# Fitting a nanobody to a bacterial ryanodine receptor protein

Let us begin with a tryptophan. It sits on a helix of our target, a broad aromatic surface in a site crowded with charges. The target is the ryanodine receptor Ryr from Marinilabiliales, possibly just one domain of it, and the binder is a nanobody. Nobody has measured binding here; every structure and outcome is a computed prediction.

Target sequence: MNEKLDTKLIELIAEKIHEKWMQKRIEEGWTFGPERNDTKKQNPCLIPYRDLPDSEKEYDRASARETLDALHELGFQVIKRSDKHSKL

Starting nanobody: QVQLVESGGGLVQAGDSLRLSCAASGRTFSVFAMGWFRQALGKEREFVAVIDRNGDSTYYTDSVKGRFTISRDNAKNTVYLQMNSLKPEDTAVYYCARIRSKDEGSGYSEDDADYWGQGTQVTVSS

Modelled complex:
Amino acid sequence: MNEKLDTKLIELIAEKIHEKWMQKRIEEGWTFGPERNDTKKQNPCLIPYRDLPDSEKEYDRASARETLDALHELGFQVIKRSDKHSKL
Amino acid sequence: QVQLVESGGGLVQAGDSLRLSCAASGRTFSVFAMGWFRQALGKEREFVAVIDRNGDSTYYTDSVKGRFTISRDNAKNTVYLQMNSLKPEDTAVYYCARIRSKDEGSGYSEDDADYWGQGTQVTVSS
């Protein structure tokens, strides 16, 4: 595997994982708050992935690595699709 | 794929001790907080204890403080629950959970967990 490509892919997947987490929290009634408060459903990580502390991004990166590891073990390879509608 | 396997449950007498273990597969164990939850017959599953990724911070539900101790060994991919001074009201299925605790604030719920074990039965007779 190309290490540079794997790093970029991990970050892209990690961002999507965080976005899904945020969407689920928002659907459940959570909002941003400067401190986590489960009674008020407030969480300071309801912010864009790029603004997360690295320690928080590591949750998402770990999940991304688990997914890619599973795909590799199953005999799949991830290749970025190229078509005339994509903007790279 | 992440798998969590609990062990160490059983039937004991009130006042006895038990130690539960939870073995995790995969290479991401040390990234996550780990927790124990329990479900008594006819009740909702409830939080028991959580330990952060480094083992530096722990949090317990009030009913087990001073009796239960959560710990972890990141080299062995294992989290433990030492249960002392067991009471009949501790009878439940105990579940290990991997916790995705975005900002490890003052609370934990089932919604923070992304993987669960199958559970181990603890029964405390009077």

We number residues sequentially along each chain, without an antibody scheme, so the target's tryptophan is W21. Each step mutates the parent sequence, meaning the best design so far.

## 1. R53W, E104F, Y108N

Relative to the parent sequence, R53W, E104F and Y108N are predicted to weaken the association. In CDR2, R53 hydrogen-bonds to the target's S55 backbone and Y59, and lies against that tyrosine. The two CDR3 residues make little or no contact, so R53 is the likeliest loss, but the variant has no reliable pose to inspect.

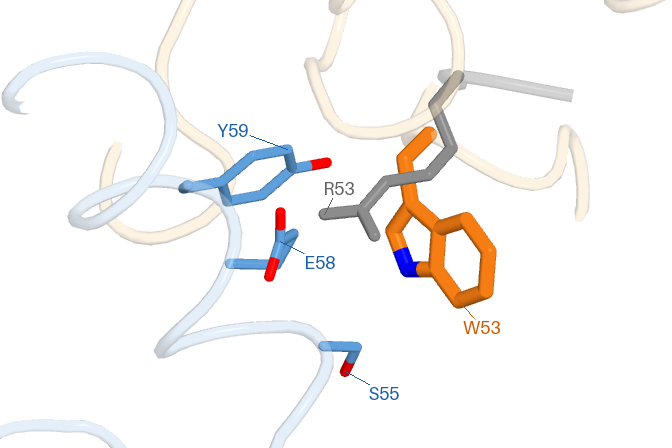
R53W near target S55, E58 and Y59, with the old side chain gray, the new one orange and target residues blue. Dashes in these pictures mark polar contacts in a single prediction; only those that persist from model to model count as bonds in the text.

## 2. V31N, R53P

All told, the V31N, R53P variant is expected to bind more weakly. V31, in CDR1, rests on the target's E58 and A62. Asparagine makes that contact polar, and proline cannot supply R53's hydrogen bonds. Either could matter; the binding mode is uncertain.

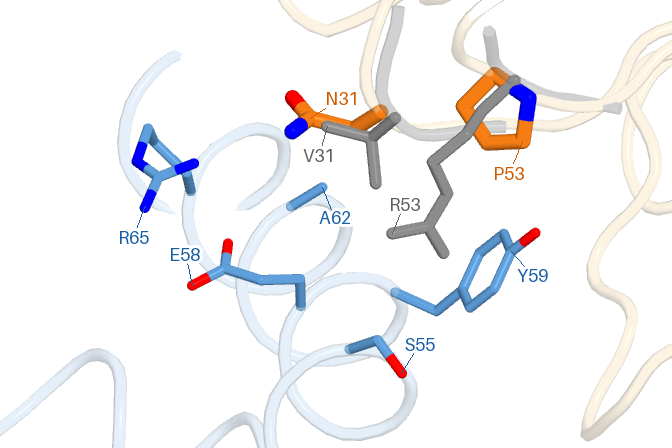
V31N and R53P near target S55, E58, Y59 and A62.

## 3. T28K, G107H

The model suggests that T28K with G107H leaves affinity lower than before. CDR1's T28 touches the target's A62 and hydrogen-bonds to E66, while CDR3's G107 grazes R36. Lysine beside a glutamate sounds attractive, yet no convincing complex emerges, and we cannot separate the mutations.

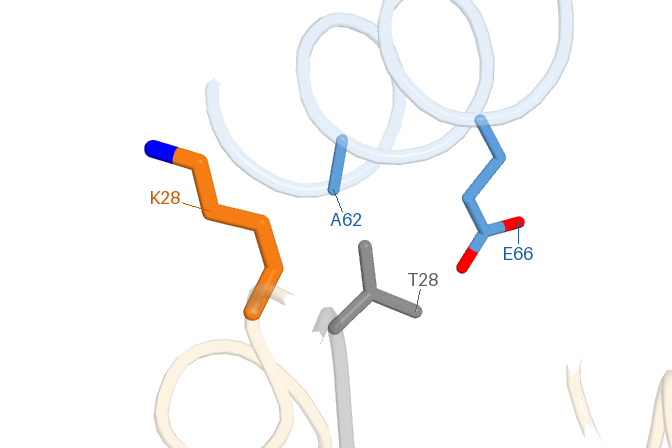
T28K near target A62 and E66.

## 4. R98N

Our summary for R98N: a predicted setback. This CDR3 arginine forms a salt bridge with the target's E66. Asparagine is shorter and neutral, so losing the bridge is a plausible cause, although the variant's placement is unresolved.

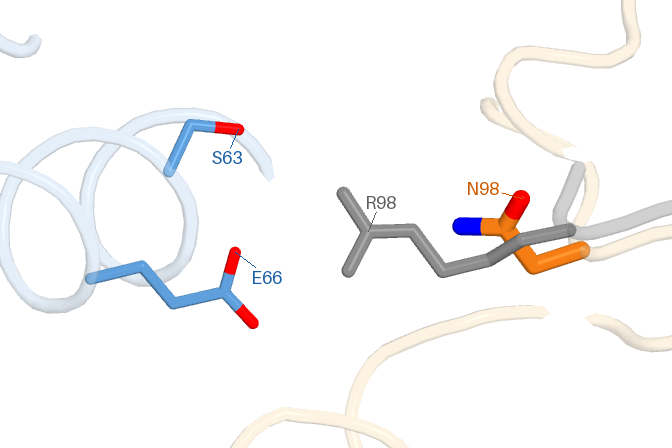
R98N near target S63 and E66.

## 5. R53A, R100A, D111Q

The R53A, R100A, D111Q variant is modelled as a worse binder than its parent, with no trustworthy pose. Both arginines lean on the target's Y59, and CDR3's R100 also pairs with D60. Alanines probably leave gaps there. D111 only brushes the target's R25.

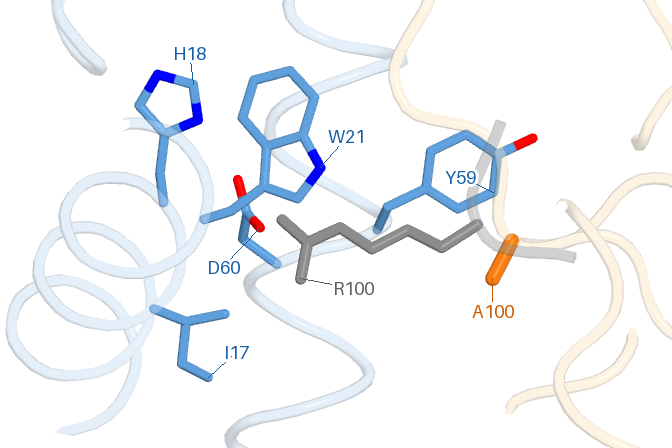
R100A near target W21, Y59 and D60.

## 6. D103P

With D103P introduced, predicted affinity falls. D103, in CDR3, sits against the target's P44 and hydrogen-bonds through its backbone to E56. Proline lacks an amide hydrogen and restricts the loop, which may spoil that arrangement, though the pose is too uncertain to tell.

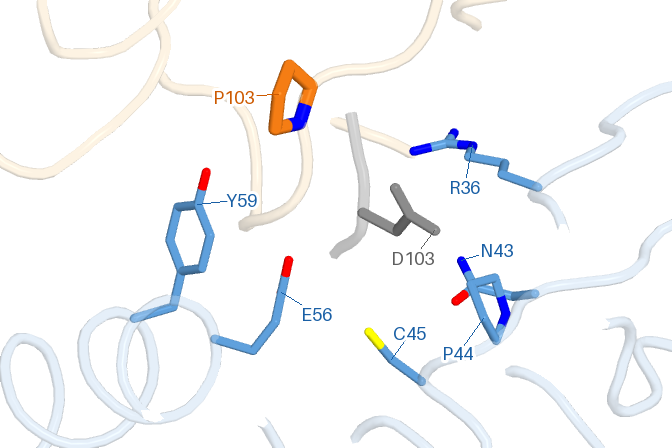
D103P, laid onto the earlier design's pose, near target R36, P44 and E56.

## 7. R27K, R100K

Relative to the parent, R27K and R100K weaken the computed association. CDR1's R27 pairs with the target's D69, as R100 does with D60. Lysine keeps the charge but lacks arginine's reach and flat head. No dependable pose results, so charge alone seems insufficient at one or both positions.

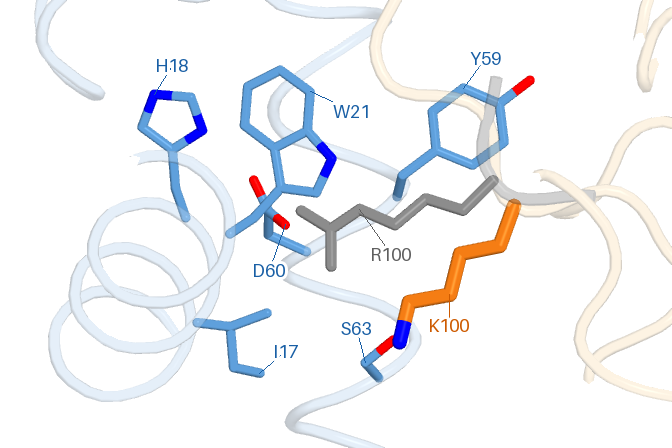
R100K near target W21, Y59 and D60.

## 8. R100V

All told, the R100V variant is predicted to bind more weakly, and it cannot be placed with confidence. Valine gives up the bridge to the target's D60 and is probably too short to cover Y59. Our parent is still the starting nanobody.

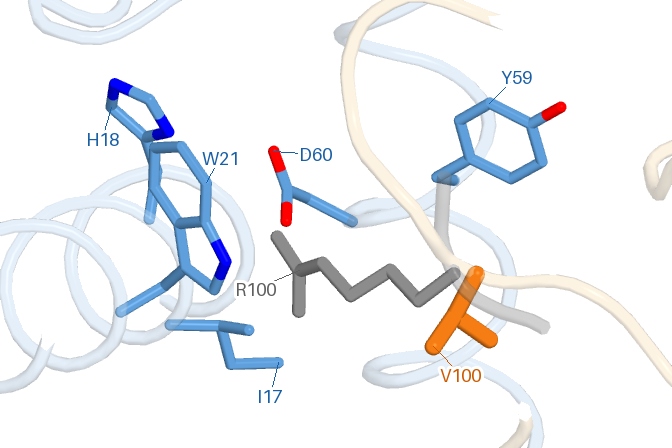
R100V near target W21, Y59 and D60.

## 9. T28F, R100F, D103Y

The model suggests that T28F, R100F and D103Y leave affinity higher than before. F28 trades a hydrogen bond for packing along the target's A62, R65 and E66. F100 gives up the salt bridge but lies against W21, Y59 and D60, an aromatic patch that should suit a ring. Y103 keeps the target's P44 and E56 and adds packing and a backbone hydrogen bond with R36. We cannot divide the credit, and all three carry forward.

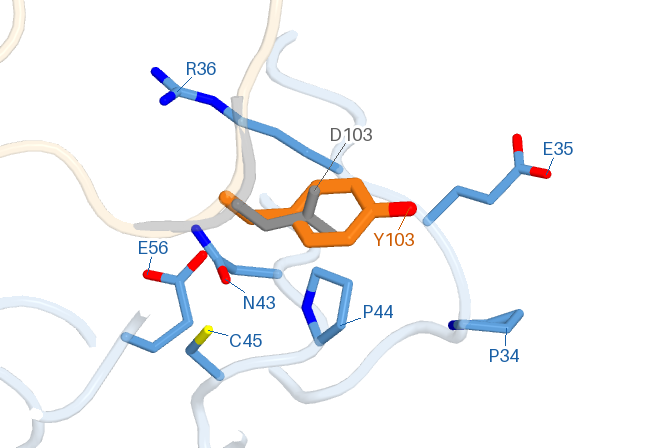
D103Y near target R36, P44 and E56.

## 10. Y103A

Our summary for Y103A: a predicted improvement. Alanine keeps the backbone hydrogen bonds to the target's R36 and E56 and still nestles against R36 and P44. The binder's S101 also gains a hydrogen bond to target R25. The ring appears dispensable, and removing it may let the loop settle. This becomes the parent sequence.

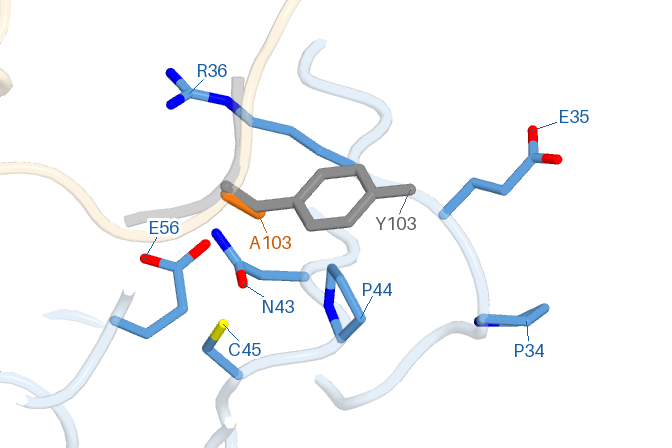
Y103A near target R36, P44 and E56.

## 11. S101I, Y108L

The S101I, Y108L variant is computed to be a worse binder than its parent. In CDR3, S101 hydrogen-bonds to the target's R25 and R36, whereas isoleucine only packs against R36 and Y59. Position 108 stays peripheral, so the missing hydroxyl is the likelier cause.

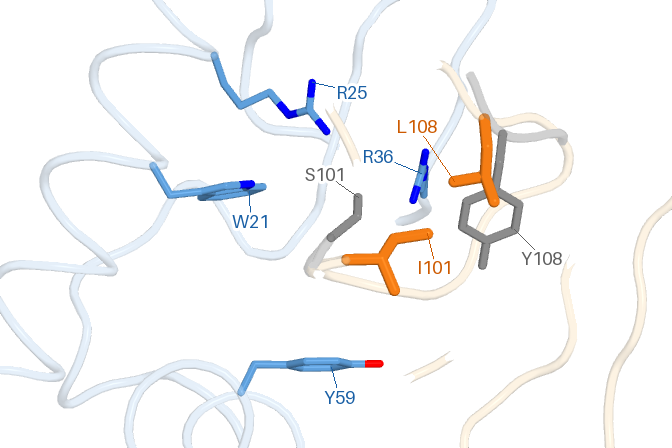
S101I and Y108L near target R25, R36 and Y59.

## 12. D112N

With D112N introduced, predicted affinity falls sharply. This CDR3 aspartate forms salt bridges with the target's R25 and R36. Asparagine, similar in shape but neutral, scarcely reaches either, and the binder's S101 loses R25 too. The negative charge seems well worth any repulsion from the target's nearby D38.

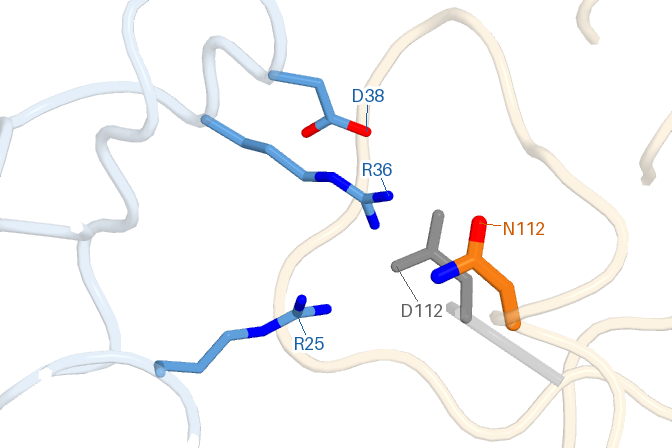
D112N near target R25, R36 and D38.

## 13. S101R, Y108I

Relative to the parent, S101R and Y108I are expected to weaken the association. Position 108 remains marginal, while R101 loses serine's hydrogen bonds to the target's arginines. The binder's K102 also loses its bonds to target H18 and N43, and A103 its bond to R36. A bulky cation here may displace the loop.

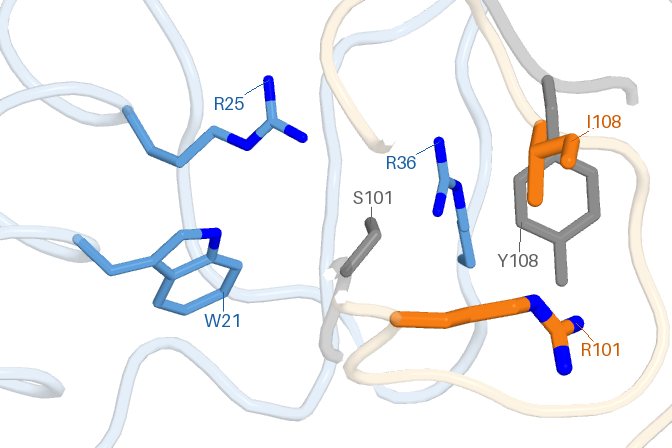
S101R and Y108I near target W21, R25 and R36.

## 14. F100R, K102N

All told, the F100R, K102N variant binds more weakly in the prediction. R100 recovers its bridge to the target's D60, but look at what K102 does in the parent: it lies along W21 and C45, hydrogen-bonds to H18 and N43, and pairs with D60. Asparagine keeps only W21 of these, bonding instead to R36 and E56. The binder's S101 loses its hydrogen bonds as well. Either mutation may contribute.

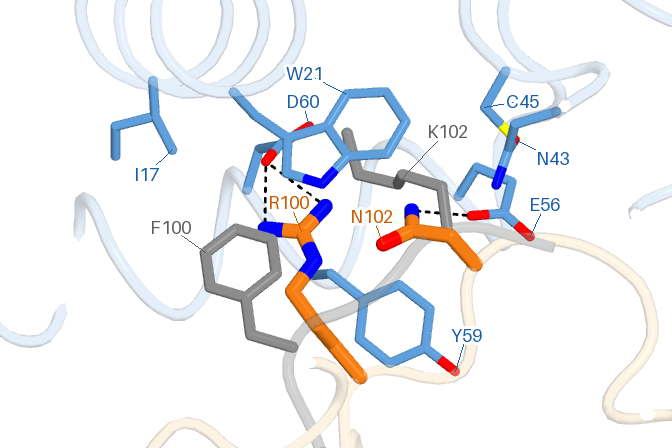
K102N and F100R near target W21, N43, C45 and D60.

## 15. K102R

The model suggests that K102R leaves affinity lower than before. Despite its matching charge, arginine loses the lysine's whole network and merely skims the target's R36, E56 and Y59. A new bridge from the binder's D111 to target R25 does not compensate. The pocket apparently fits a slim amine better than a broad guanidinium.

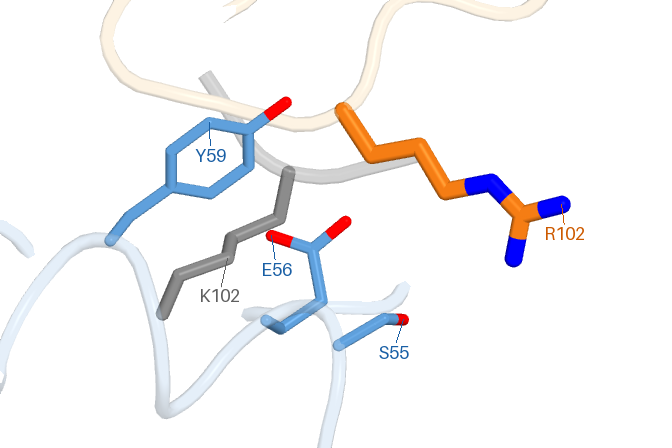
K102R near target S55, E56 and Y59, with the old binder laid onto the new pose.

## 16. A103K

Our summary for A103K: a predicted setback. Lysine keeps alanine's contacts with the target's R36, P44 and E56, so these do not explain the result. Extra bulk, or positive charge beside R36, may be the cost.

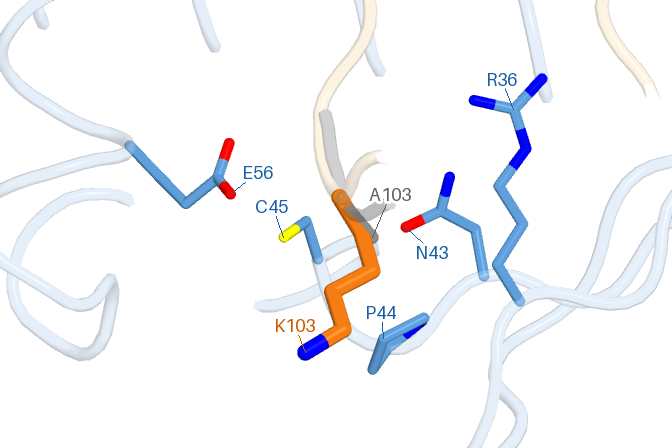
A103K near target R36, P44 and E56.

## 17. F100P, G107Y, Y108W

The F100P, G107Y, Y108W variant is modelled as a far worse binder than its parent. Proline all but loses the target's Y59, and the binder's S101 loses its bonds to R25 and R36. Y107 reaches the target's D38, while W108 finds no lasting partner. Removing the ring and stiffening CDR3 probably hurts, though nothing isolates that mutation.

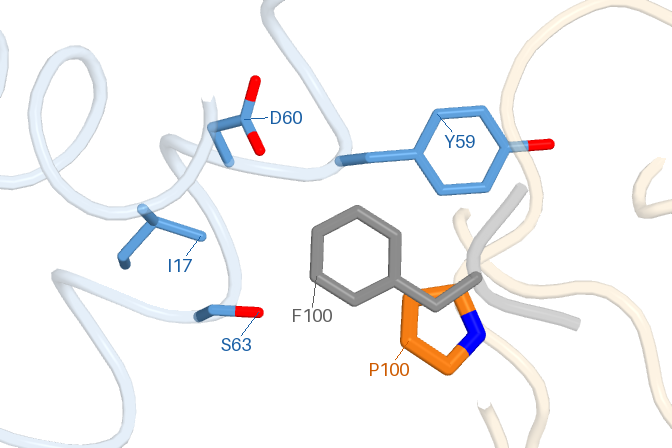
F100P near target I17, Y59 and D60.

## 18. Y108K, D112E

With Y108K and D112E introduced, predicted affinity rises. E112 keeps the bridge to the target's R36 but loses R25, and K108 just grazes D38, a compatible charge. The binder's S106 gains a hydrogen bond to target R36, and D111 a backbone bond to K24, while S101 loses its bonds to both arginines and A103 its bond to R36. These trades do not clearly explain the gain. Both mutations are kept.

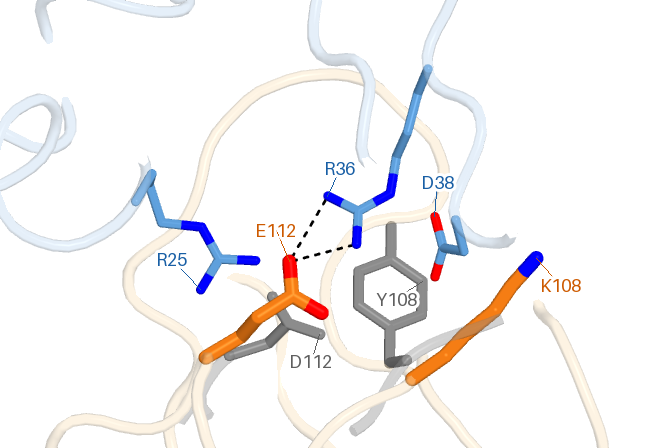
D112E and Y108K near target R25, R36 and D38.

## What the target wants

Our best design comes from step 18 and carries T28F, R100F, D103A, Y108K and D112E. It is predicted to bind far better than the start, with moderate confidence in its interface.

Final nanobody: QVQLVESGGGLVQAGDSLRLSCAASGRFFSVFAMGWFRQALGKEREFVAVIDRNGDSTYYTDSVKGRFTISRDNAKNTVYLQMNSLKPEDTAVYYCARIFSKAEGSGKSEDEADYWGQGTQVTVSS

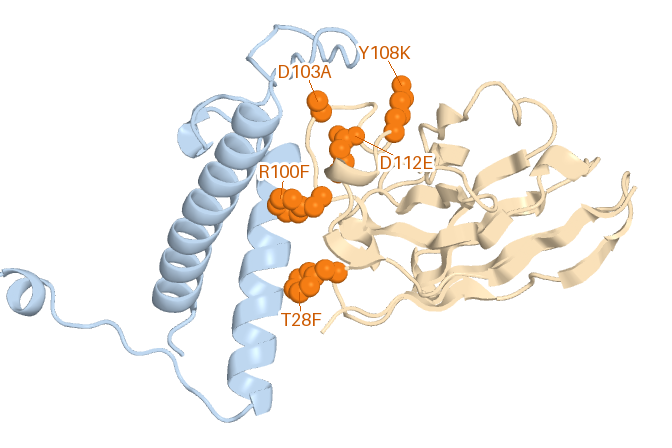
The final complex, with the target pale blue, the binder pale orange and side chains that differ from the start as orange spheres.

The predictions favor a CDR3 anchored by lysine at 102, lying against the target's W21 and reaching H18 and D60. They favor an acid at 112 facing the target's R36, arginine at 98 facing E66, and a small alanine at 103 that bonds through its backbone.

With less certainty, because these positions mostly change in company, they favor phenylalanine at 100 against the target's W21 and Y59, phenylalanine at 28 along the helix bearing A62, and serine at 101. The binder's R27, V31, F32 and R53 complete the contact with that helix and are best retained.

The things to avoid, on this computed evidence, are neutralizing 98 or 112, replacing K102 even with arginine, short side chains at 100, bulky ones at 101, and proline or lysine at 103.